Substitutions in an antibody Fv modelled against a bacterial oxidative damage protection protein

The site on this bacterial oxidative damage protection protein posed a mixed chemical problem. Two helices and the loop between them presented aromatic and aliphatic side chains beside charged groups and exposed backbone. A binder had to cover the nonpolar surface without burying polar atoms that lacked partners. Nothing was measured in the laboratory, and every structure and outcome was a computed prediction.

Target sequence: MPDVTCVRCGQTRAGFERPPFPGAIGARIVAEVCQSCWGDWLKQQTMLINHYGLNVRDQRAKEFLYGELEKFLFTSAPQS

Starting Fv: VH: QVQLVQSGAEVKKPGSSVKVSCKASGYTSEYDITNWVRQAPGQGLEWMGRVIPHRSLTDYAEKFKKRVTITADKSTSTAYMELSSLRSEDTAVYYCARNTMEYSGAAYWGQGTLVTVSS VL: EIVLTQSPDFQSVTPKEKVTITCSANSAINNFYWYQQKPDQSPKLWVHGASNLVSGVPSRFSGSGSGTDFTLTINSLEAEDAATYYCHHHSFTSATFGGGTKVEIK

Computed backbone of the complex, before any changes:
């Protein structure tokens, strides 16, 4: 697994050889996001789905989750 | 973790309106959902609607859609439910209930507000 | 619109006996909950995700089911379990409660 200097956590950690998500955002994840932060997003995604009662087959739910993914990974990161 | 304190009991005449407040204290989040649920004497729980500040959305049960308005004031951590055109059937205890990201479902409930509608 | 139908409306049960409460939805649902309410108290979240007990809920309670048919079971009724139990569902745009099942000690 190639290392990446992750834009979310700032650490140099294991990244991805292939996109874990399709499209242009998947390519950005390969270039910029570590596996650990992707895992944190998957936990956040599950919480959002349960919290808001989302049907992941619903287009509105998909659009909402996509916006949350972008915000979670790329716009700001929590600091401990 | 979160405490919800509601405004006090009210006695109202038919045709008037009531506005119940629900103040949240403790650990709160922008993701939280505030629901309004009522219970007429001897009856079951009836979901009225919710406000979802993070999604800038308010959802209403069809039964109440024309008469209920649910709002939130972020600066005071207070949600409001206003029910208009009151009738005797609206006599009930009105609850606010809060869903957090950490707990699926409405883990936190206010103490309830009795609204009595009588002529 | 999702409609939740609980059965029975009322049970009077001898202490230590098993209680079974059912809730049926008119179409498949995913976000399913049980609430307990004692007289003159606010409801309490009791089960989430159909089968996960909320912290502090006694292990004599269990939830099961998926799709349209859900069950709450008390395998040995205690006096403190006398209450009304409500099923609940919420979705992206709405929520609803079942009609409730009142459980009394015989």
């Amino acid at each position: 697994m190639p290392d990446v200097t992750c834009v979310r956590c700032g650490q140099t950690r294991a990244g991805f050889e292939r996109p874990p998500f399709p499209g242009a955002i998947g390519a950005r994840i390969v270039a910029e996001v570590c596996q650990s932060c992707w895992g944190d997003w998957l936990k956040q995604q599950t919480m959002l789905i349960n919290h808001y009662g989302l049907n992941v087959r619903d287009q509105r739910a998909k659009e909402f989750l996509y916006g949350e993914l972008e915000k979670f990974l790329f716009t700001s990161a929590p600091q401990s | 973790q979160v405490q919800l304190v509601q405004s006090g009991a009210e006695v109202k005449k038919p045709g008037s309106s009531v506005k119940v407040s629900c103040k949240a204290s403790g650990y709160t989040s922008e993701y939280d959902i505030t629901n309004w649920v009522r219970q007429a004497p001897g009856q079951g729980l009836e979901w009225m609607g919710r406000v979802i500040p993070h999604r800038s959305l308010t959802d209403y049960a069809e039964k109440f859609k024309k008469r209920v308005t649910i709002t939130a004031d972020k600066s005071t951590s207070t949600a409001y439910m206003e029910l208009s055109s009151l009738r005797s059937e609206d006599t009930a205890v009105y609850y606010c209930a809060r869903n957090t990201m950490e707990y699926s479902g409405a883990a936190y409930w206010g103490q309830g507000t009795l609204v009595t509608v009588s002529s | 619109e999702i409609v939740l139908t609980q059965s029975p409306d009322f049970q009077s049960v001898t202490p230590k006996e098993k209680v079974t409460i059912t809730c049926s939805a008119n179409s498949a649902i995913n976000n399913f909950y049980w609430y307990q309410q004692k007289p003159d108290q606010s409801p309490k979240l009791w089960v989430h995700g159909a089968s996960n007990l909320v912290s502090g809920v006694p292990s004599r309670f269990s939830g099961s089911g998926s799709g349209t048919d859900f069950t709450l079971t008390i395998n040995s009724l205690e006096a403190e379990d006398a209450a009304t139990y409500y099923c609940h569902h919420h979705s992206f745009t709405s929520a609803t409660f079942g009609g409730g099942t009142k459980v009394e000690i015989k």

Numbering was sequential along each chain. Each round was built on and compared with the reference, the best design up to that point. Substitutions were made together, so their individual roles could only be inferred.

1. Heavy-chain E to P at position 30 and I to R at position 52, with light-chain H to Y at position 90, seemed in the prediction to diminish affinity greatly. E30 (CDR-H1) had grazed target K71, I52 (CDR-H2) had rested against target Y52, and H90 (CDR-L3) had skirted target N50 to G53. The variant could not be placed reliably, although a charge replacing a nonpolar contact was one plausible cost.

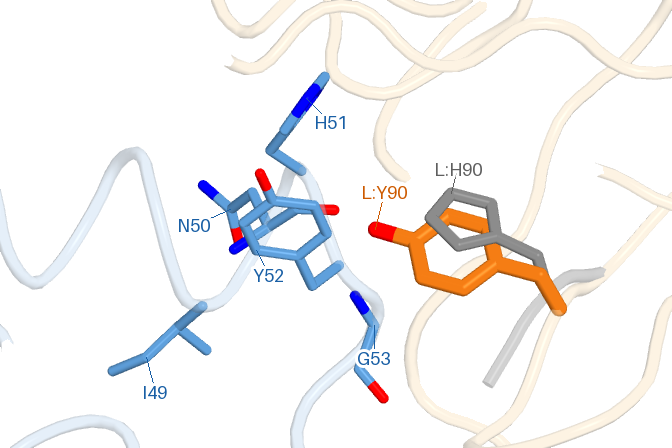
Light-chain H to Y at position 90, overlaid on the earlier pose near target I49 to G53, with the old side chain gray, the new one orange and target residues blue. Here and below, any dashes link polar atoms that lie close in one sampled model; a bond that most other predictions lack is treated as absent in the text.

2. With heavy-chain E to W at position 102, and light-chain N to Q at position 31 and S to Y at position 91, the predicted interaction was strongly disfavoured. E102 (CDR-H3) had brushed target M47, while N31 (CDR-L1) and S91 (CDR-L3) had bordered target G53. No dependable complex emerged, perhaps because larger residues crowded these margins.

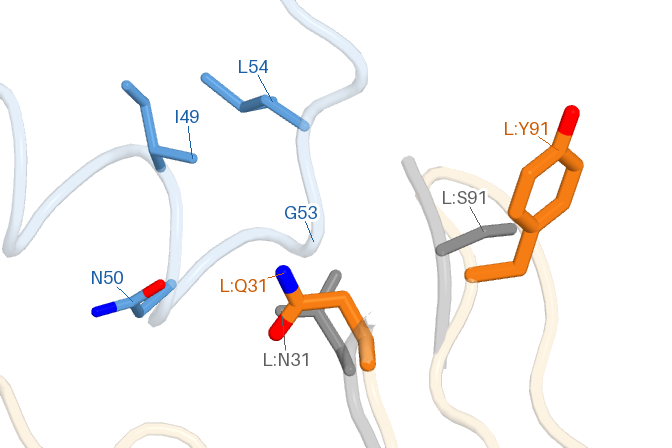
The light-chain substitutions at positions 31 and 91, overlaid on the earlier pose beside target I49, N50, G53 and L54.

3. Heavy-chain H to W at position 54 and S to A at position 104, with light-chain T to L at position 93, lowered predicted affinity. In CDR-H2, W54 kept histidine's contact with target F64 but lost its hydrogen bonds to target E68 and K71. A104 settled closer to target N50, and L93 stayed marginal to target R60. New hydrogen bonds elsewhere apparently did not compensate.

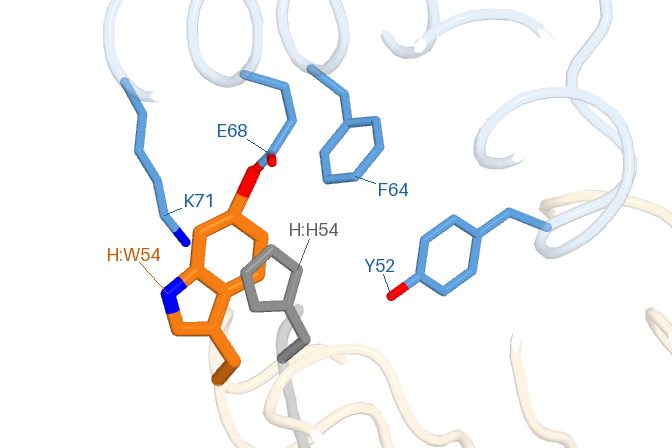
Heavy-chain H to W at position 54, with target F64, E68 and K71.

4. Heavy-chain N to Q at position 99, with light-chain N to L at position 31 and S to N at position 91, appeared to reduce computed affinity sharply. N99 (CDR-H3) had only grazed target H51, and the light-chain pair had lightly touched the target loop. The variant's placement was uncertain, and those faint contacts did not explain the loss.

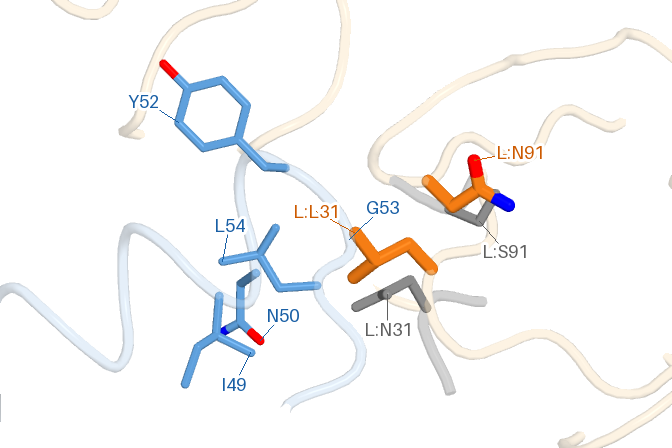
The light-chain substitutions at positions 31 and 91, with target N50, Y52, G53 and L54.

5. Under heavy-chain I to Y at position 33, with light-chain N to D at position 31 and F to D at position 92, modelled binding was heavily disfavoured. I33 (CDR-H1) had lain against target H51 and Y52, and N31 near target N50. F92 (CDR-L3) had covered target L54 and R60 while bonding to the G53 backbone. No credible pose resulted, and aspartate would be a poor cover for leucine.

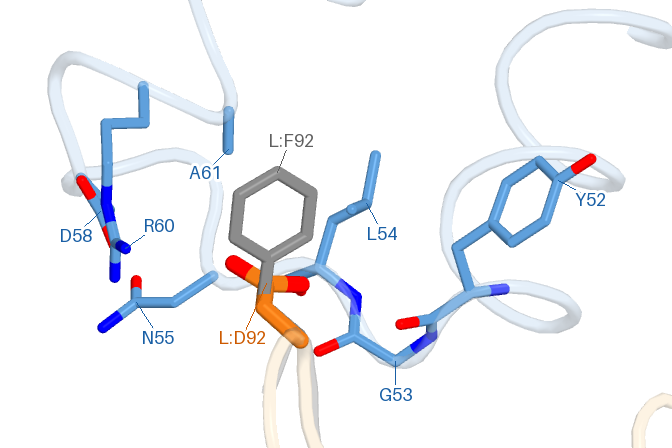
Light-chain F to D at position 92, overlaid on the earlier pose near target G53, L54, D58 and R60.

6. Heavy-chain Y to F at position 31 and D to W at position 32, with light-chain T to Y at position 93, cut predicted affinity severely. Y31 (CDR-H1) had leaned on target L48 and made backbone hydrogen bonds with target H51 and Y52. D32 and T93 had just reached target H51 and R60, respectively. The complex was not placed convincingly, possibly because the added rings lacked room.

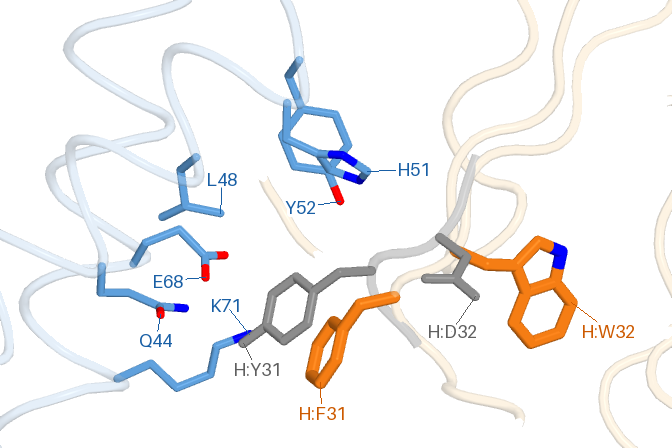
The heavy-chain substitutions at positions 31 and 32, overlaid on the earlier pose beside target L48, H51 and Y52.

7. Heavy-chain I to V at position 52 and R to H at position 55, with light-chain F to K at position 92, seemed to diminish predicted affinity. V52 still met target Y52, but H55 (CDR-H2) left that ring and kept only target F64. K92 retained backbone bonding and contact with target L54 but lost target R60, which lysine might repel. Heavy-chain H54 also lost target F64 and E68.

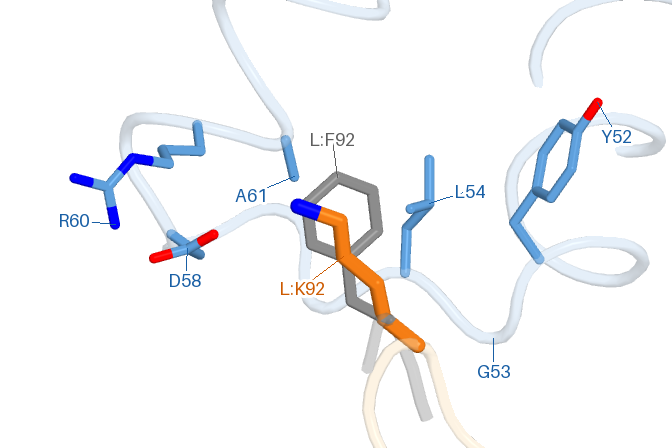
Light-chain F to K at position 92, with target G53, L54 and R60.

8. With heavy-chain Y to S at position 31 and R to F at position 55, and light-chain F to V at position 92, the computed interaction was strongly disfavoured. The original residues had covered target L48, Y52, F64 and L54. No trustworthy pose remained, and shrinking two aromatic residues probably removed too much nonpolar surface.

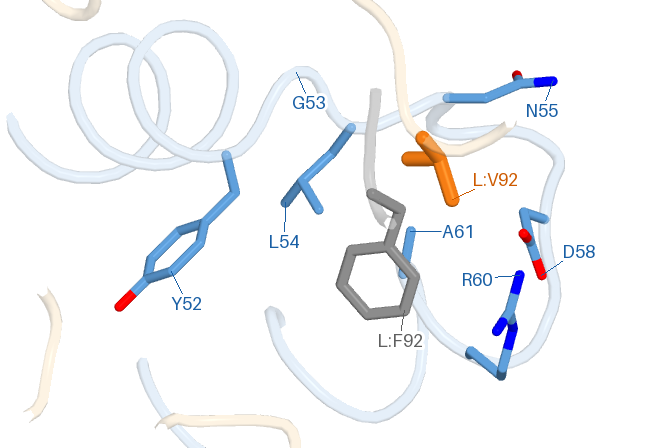
Light-chain F to V at position 92, with target G53, L54 and R60.

9. Heavy-chain E to V at position 30 and Y to R at position 31, with light-chain F to L at position 92, lowered modelled affinity. V30 drifted from target K71. R31 formed a salt bridge with target E68 but gave up target L48 and the backbone bond with target Y52. L92 kept target L54 but lost R60. The ion pair apparently could not offset the lost packing.

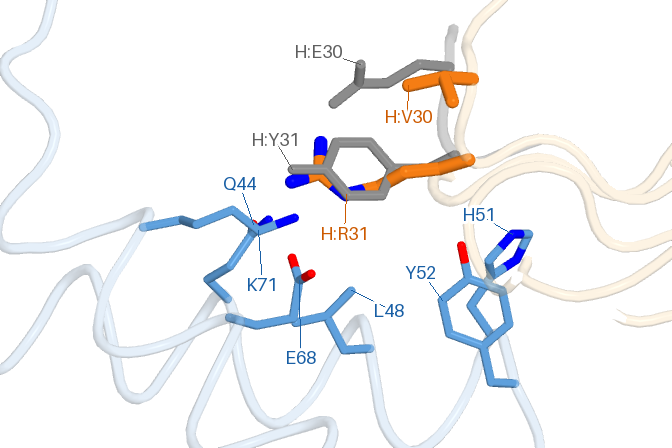
The heavy-chain substitutions at positions 30 and 31, with target L48, H51, E68 and K71.

10. Heavy-chain E to K at position 102, with light-chain S to T at position 91 and T to S at position 93, seemed to enhance predicted affinity. K102 lost its faint contact with target M47, while T91 and S93 stayed peripheral to target G53 and R60. Heavy-chain R55 gained a salt bridge with target E68 as heavy-chain H54 released E68 and F64. Heavy-chain E30 and R50 also approached like charges, so the contacts explained the gain only partly. This variant became the reference.

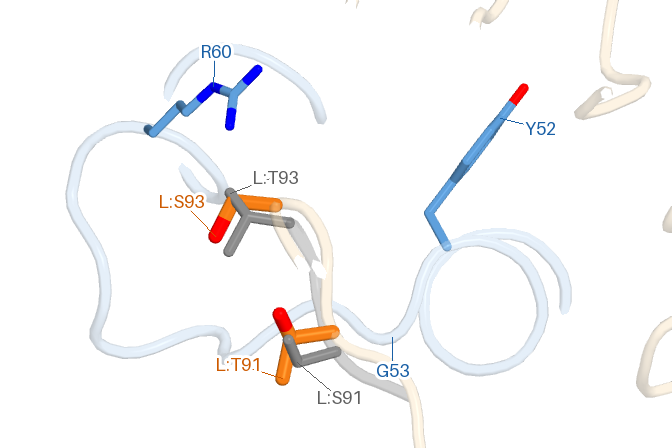
The light-chain substitutions at positions 91 and 93, with target Y52, G53 and R60.

11. Under heavy-chain I to A at position 52, R to Y at position 55 and N to H at position 99, predicted binding was greatly disfavoured. A52 scarcely reached target Y52. Y55 lay against target Y52 and F64 but replaced the E68 salt bridge with a hydrogen bond, and H99 stayed marginal to target H51. Reduced bulk at position 52 and the lost charge pairing were likely costs.

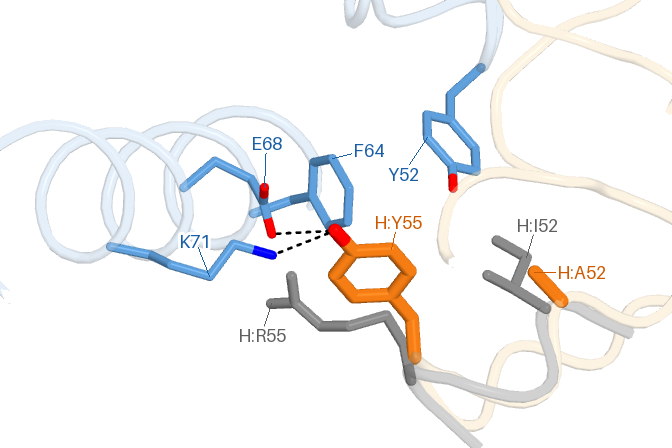
The heavy-chain substitutions at positions 52 and 55, with target Y52, F64 and E68.

12. Heavy-chain Y to K at position 31, L to W at position 57 and T to N at position 100 lowered computed affinity steeply. K31 kept target L48 and its backbone bonds, and N100 (CDR-H3) kept its bond with target H51. W57 (CDR-H2) met target F64, whereas leucine had grazed target R60. Light-chain F92 lost F64, suggesting displacement by the tryptophan, and heavy-chain E30 lost a salt bridge with target K71.

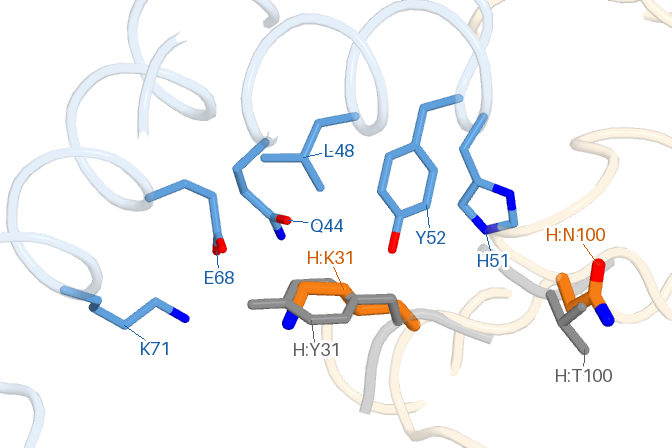
The heavy-chain substitutions at positions 31 and 100, with target L48, H51 and Y52.

13. Heavy-chain D to F at position 32, I to Y at position 33 and D to W at position 59 appeared to diminish modelled affinity drastically. D32 and I33 had faced target H51, and D59 (CDR-H2) had formed a salt bridge with target R60. As in round 5, a variant carrying Y33 could not be placed reliably, suggesting limited space there.

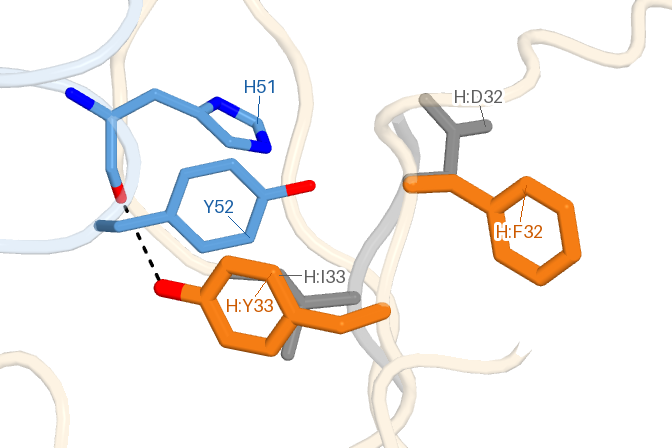
The heavy-chain substitutions at positions 32 and 33, with target H51 and Y52.

14. With heavy-chain Y to F at position 31, I to L at position 52 and D to L at position 59, the predicted interaction was essentially unaffected, and the reference was retained. F31 preserved target L48 and the backbone bonds, so phenylalanine alone was unlikely to explain round 6. L52 kept target Y52 and added F64. L59 lost the bridge to target R60, perhaps offset by that packing and by heavy-chain R50 escaping R60's like charge.

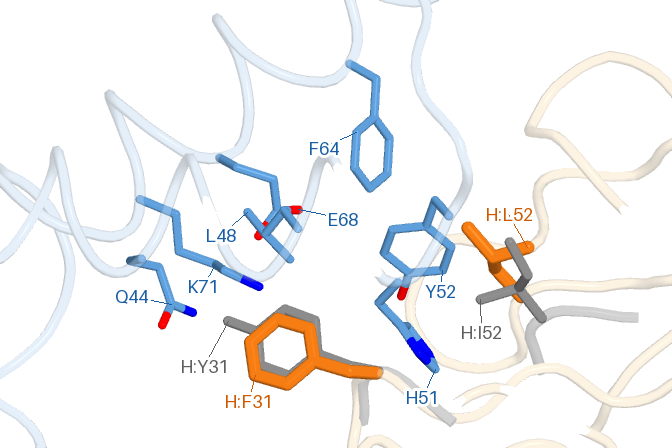
The heavy-chain substitutions at positions 31 and 52, with target L48, Y52 and F64.

15. Heavy-chain Y to M at position 31, I to V at position 33 and I to L at position 52 reduced predicted affinity. M31 preserved target L48 and the backbone bonds, and L52 stayed on target Y52. The shorter V33 kept Y52 but lost target H51, and light-chain H90 lost a hydrogen bond to the H51 backbone. A looser hold on H51 was a plausible cause.

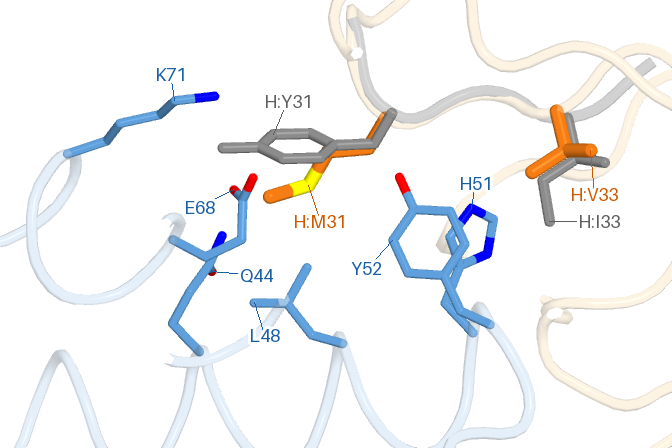
The heavy-chain substitutions at positions 31 and 33, with target L48, H51 and Y52.

16. Heavy-chain T to V at position 100 and S to N at position 104, with light-chain H to R at position 90, seemed to enhance computed affinity. V100 lost threonine's backbone bond with target H51, and N104 newly brushed target N50. R90 kept the bond to the H51 backbone, where a cationic donor may suit the carbonyls at a helix end. Heavy-chain H54 regained its bond to target E68, and heavy-chain R55 bonded to the target F64 backbone. This variant became the reference.

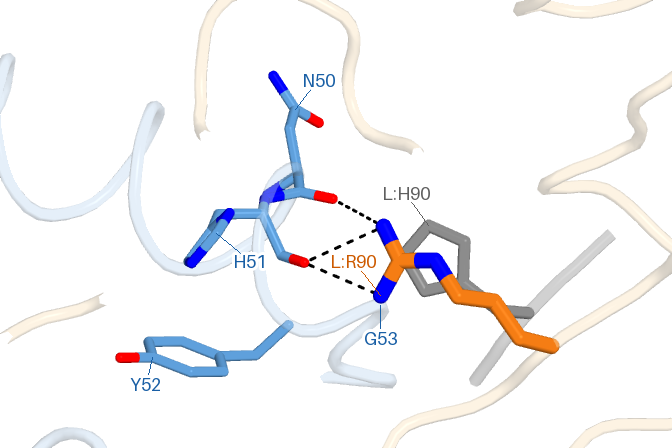
Light-chain H to R at position 90, with target N50, H51, Y52 and G53.

17. Under heavy-chain D to Q at position 59 and N to Q at position 99, with light-chain F to E at position 92, modelled binding was strongly disfavoured. Q59 lost the bridge to target R60, and Q99 remained marginal to target H51. E92 kept target L54 but surrendered its backbone bonds and its packing against target Y52, R60 and F64. It also approached target D58, probably adding repulsion.

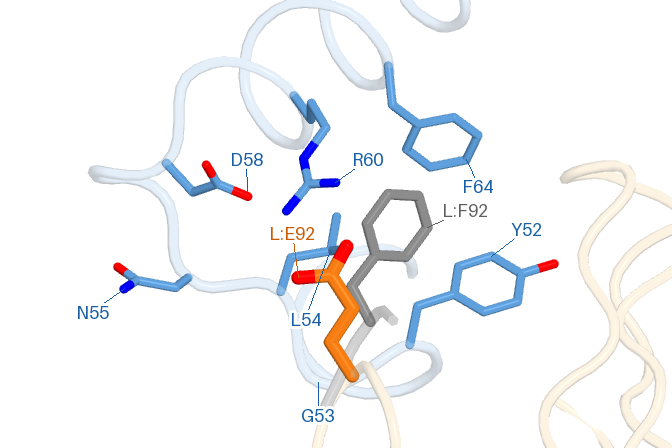
Light-chain F to E at position 92, with target Y52, L54, D58, R60 and F64.

The best design came from round 16 and also carried the round 10 substitutions. It was predicted to bind far better than the starting Fv, although confidence in its interface was only moderate.

Final Fv: VH: QVQLVQSGAEVKKPGSSVKVSCKASGYTSEYDITNWVRQAPGQGLEWMGRVIPHRSLTDYAEKFKKRVTITADKSTSTAYMELSSLRSEDTAVYYCARNVMKYNGAAYWGQGTLVTVSS VL: EIVLTQSPDFQSVTPKEKVTITCSANSAINNFYWYQQKPDQSPKLWVHGASNLVSGVPSRFSGSGSGTDFTLTINSLEAEDAATYYCHHRTFSSATFGGGTKVEIK

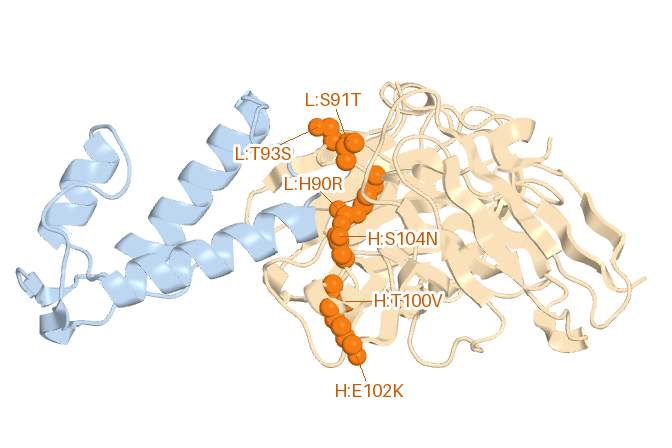
The final complex, with the target pale blue, the binder pale orange and side chains differing from the start as orange spheres.

The predictions favoured nonpolar cover over target M47, L48, H51, Y52, L54 and F64. This came from an aromatic residue at heavy-chain 31, medium aliphatic residues at heavy-chain 33 and 52, heavy-chain M101 and phenylalanine at light-chain 92. Backbone hydrogen bonds from heavy-chain 31 and light-chain 92, with a donor such as arginine at light-chain 90, held target H51 to G53.

At the edges, the favoured design paired heavy-chain R55 and H54 with target E68, heavy-chain E30 with target K71, and heavy-chain D59 with target R60, although that last bridge appeared replaceable. With the caution that no substitution was tested alone, the predictions argued against charged or smaller residues at light-chain 92, a non-aromatic residue at heavy-chain 31, and bulky rings at heavy-chain 32 and 33. Small polar residues remained preferable at light-chain 91 and 93.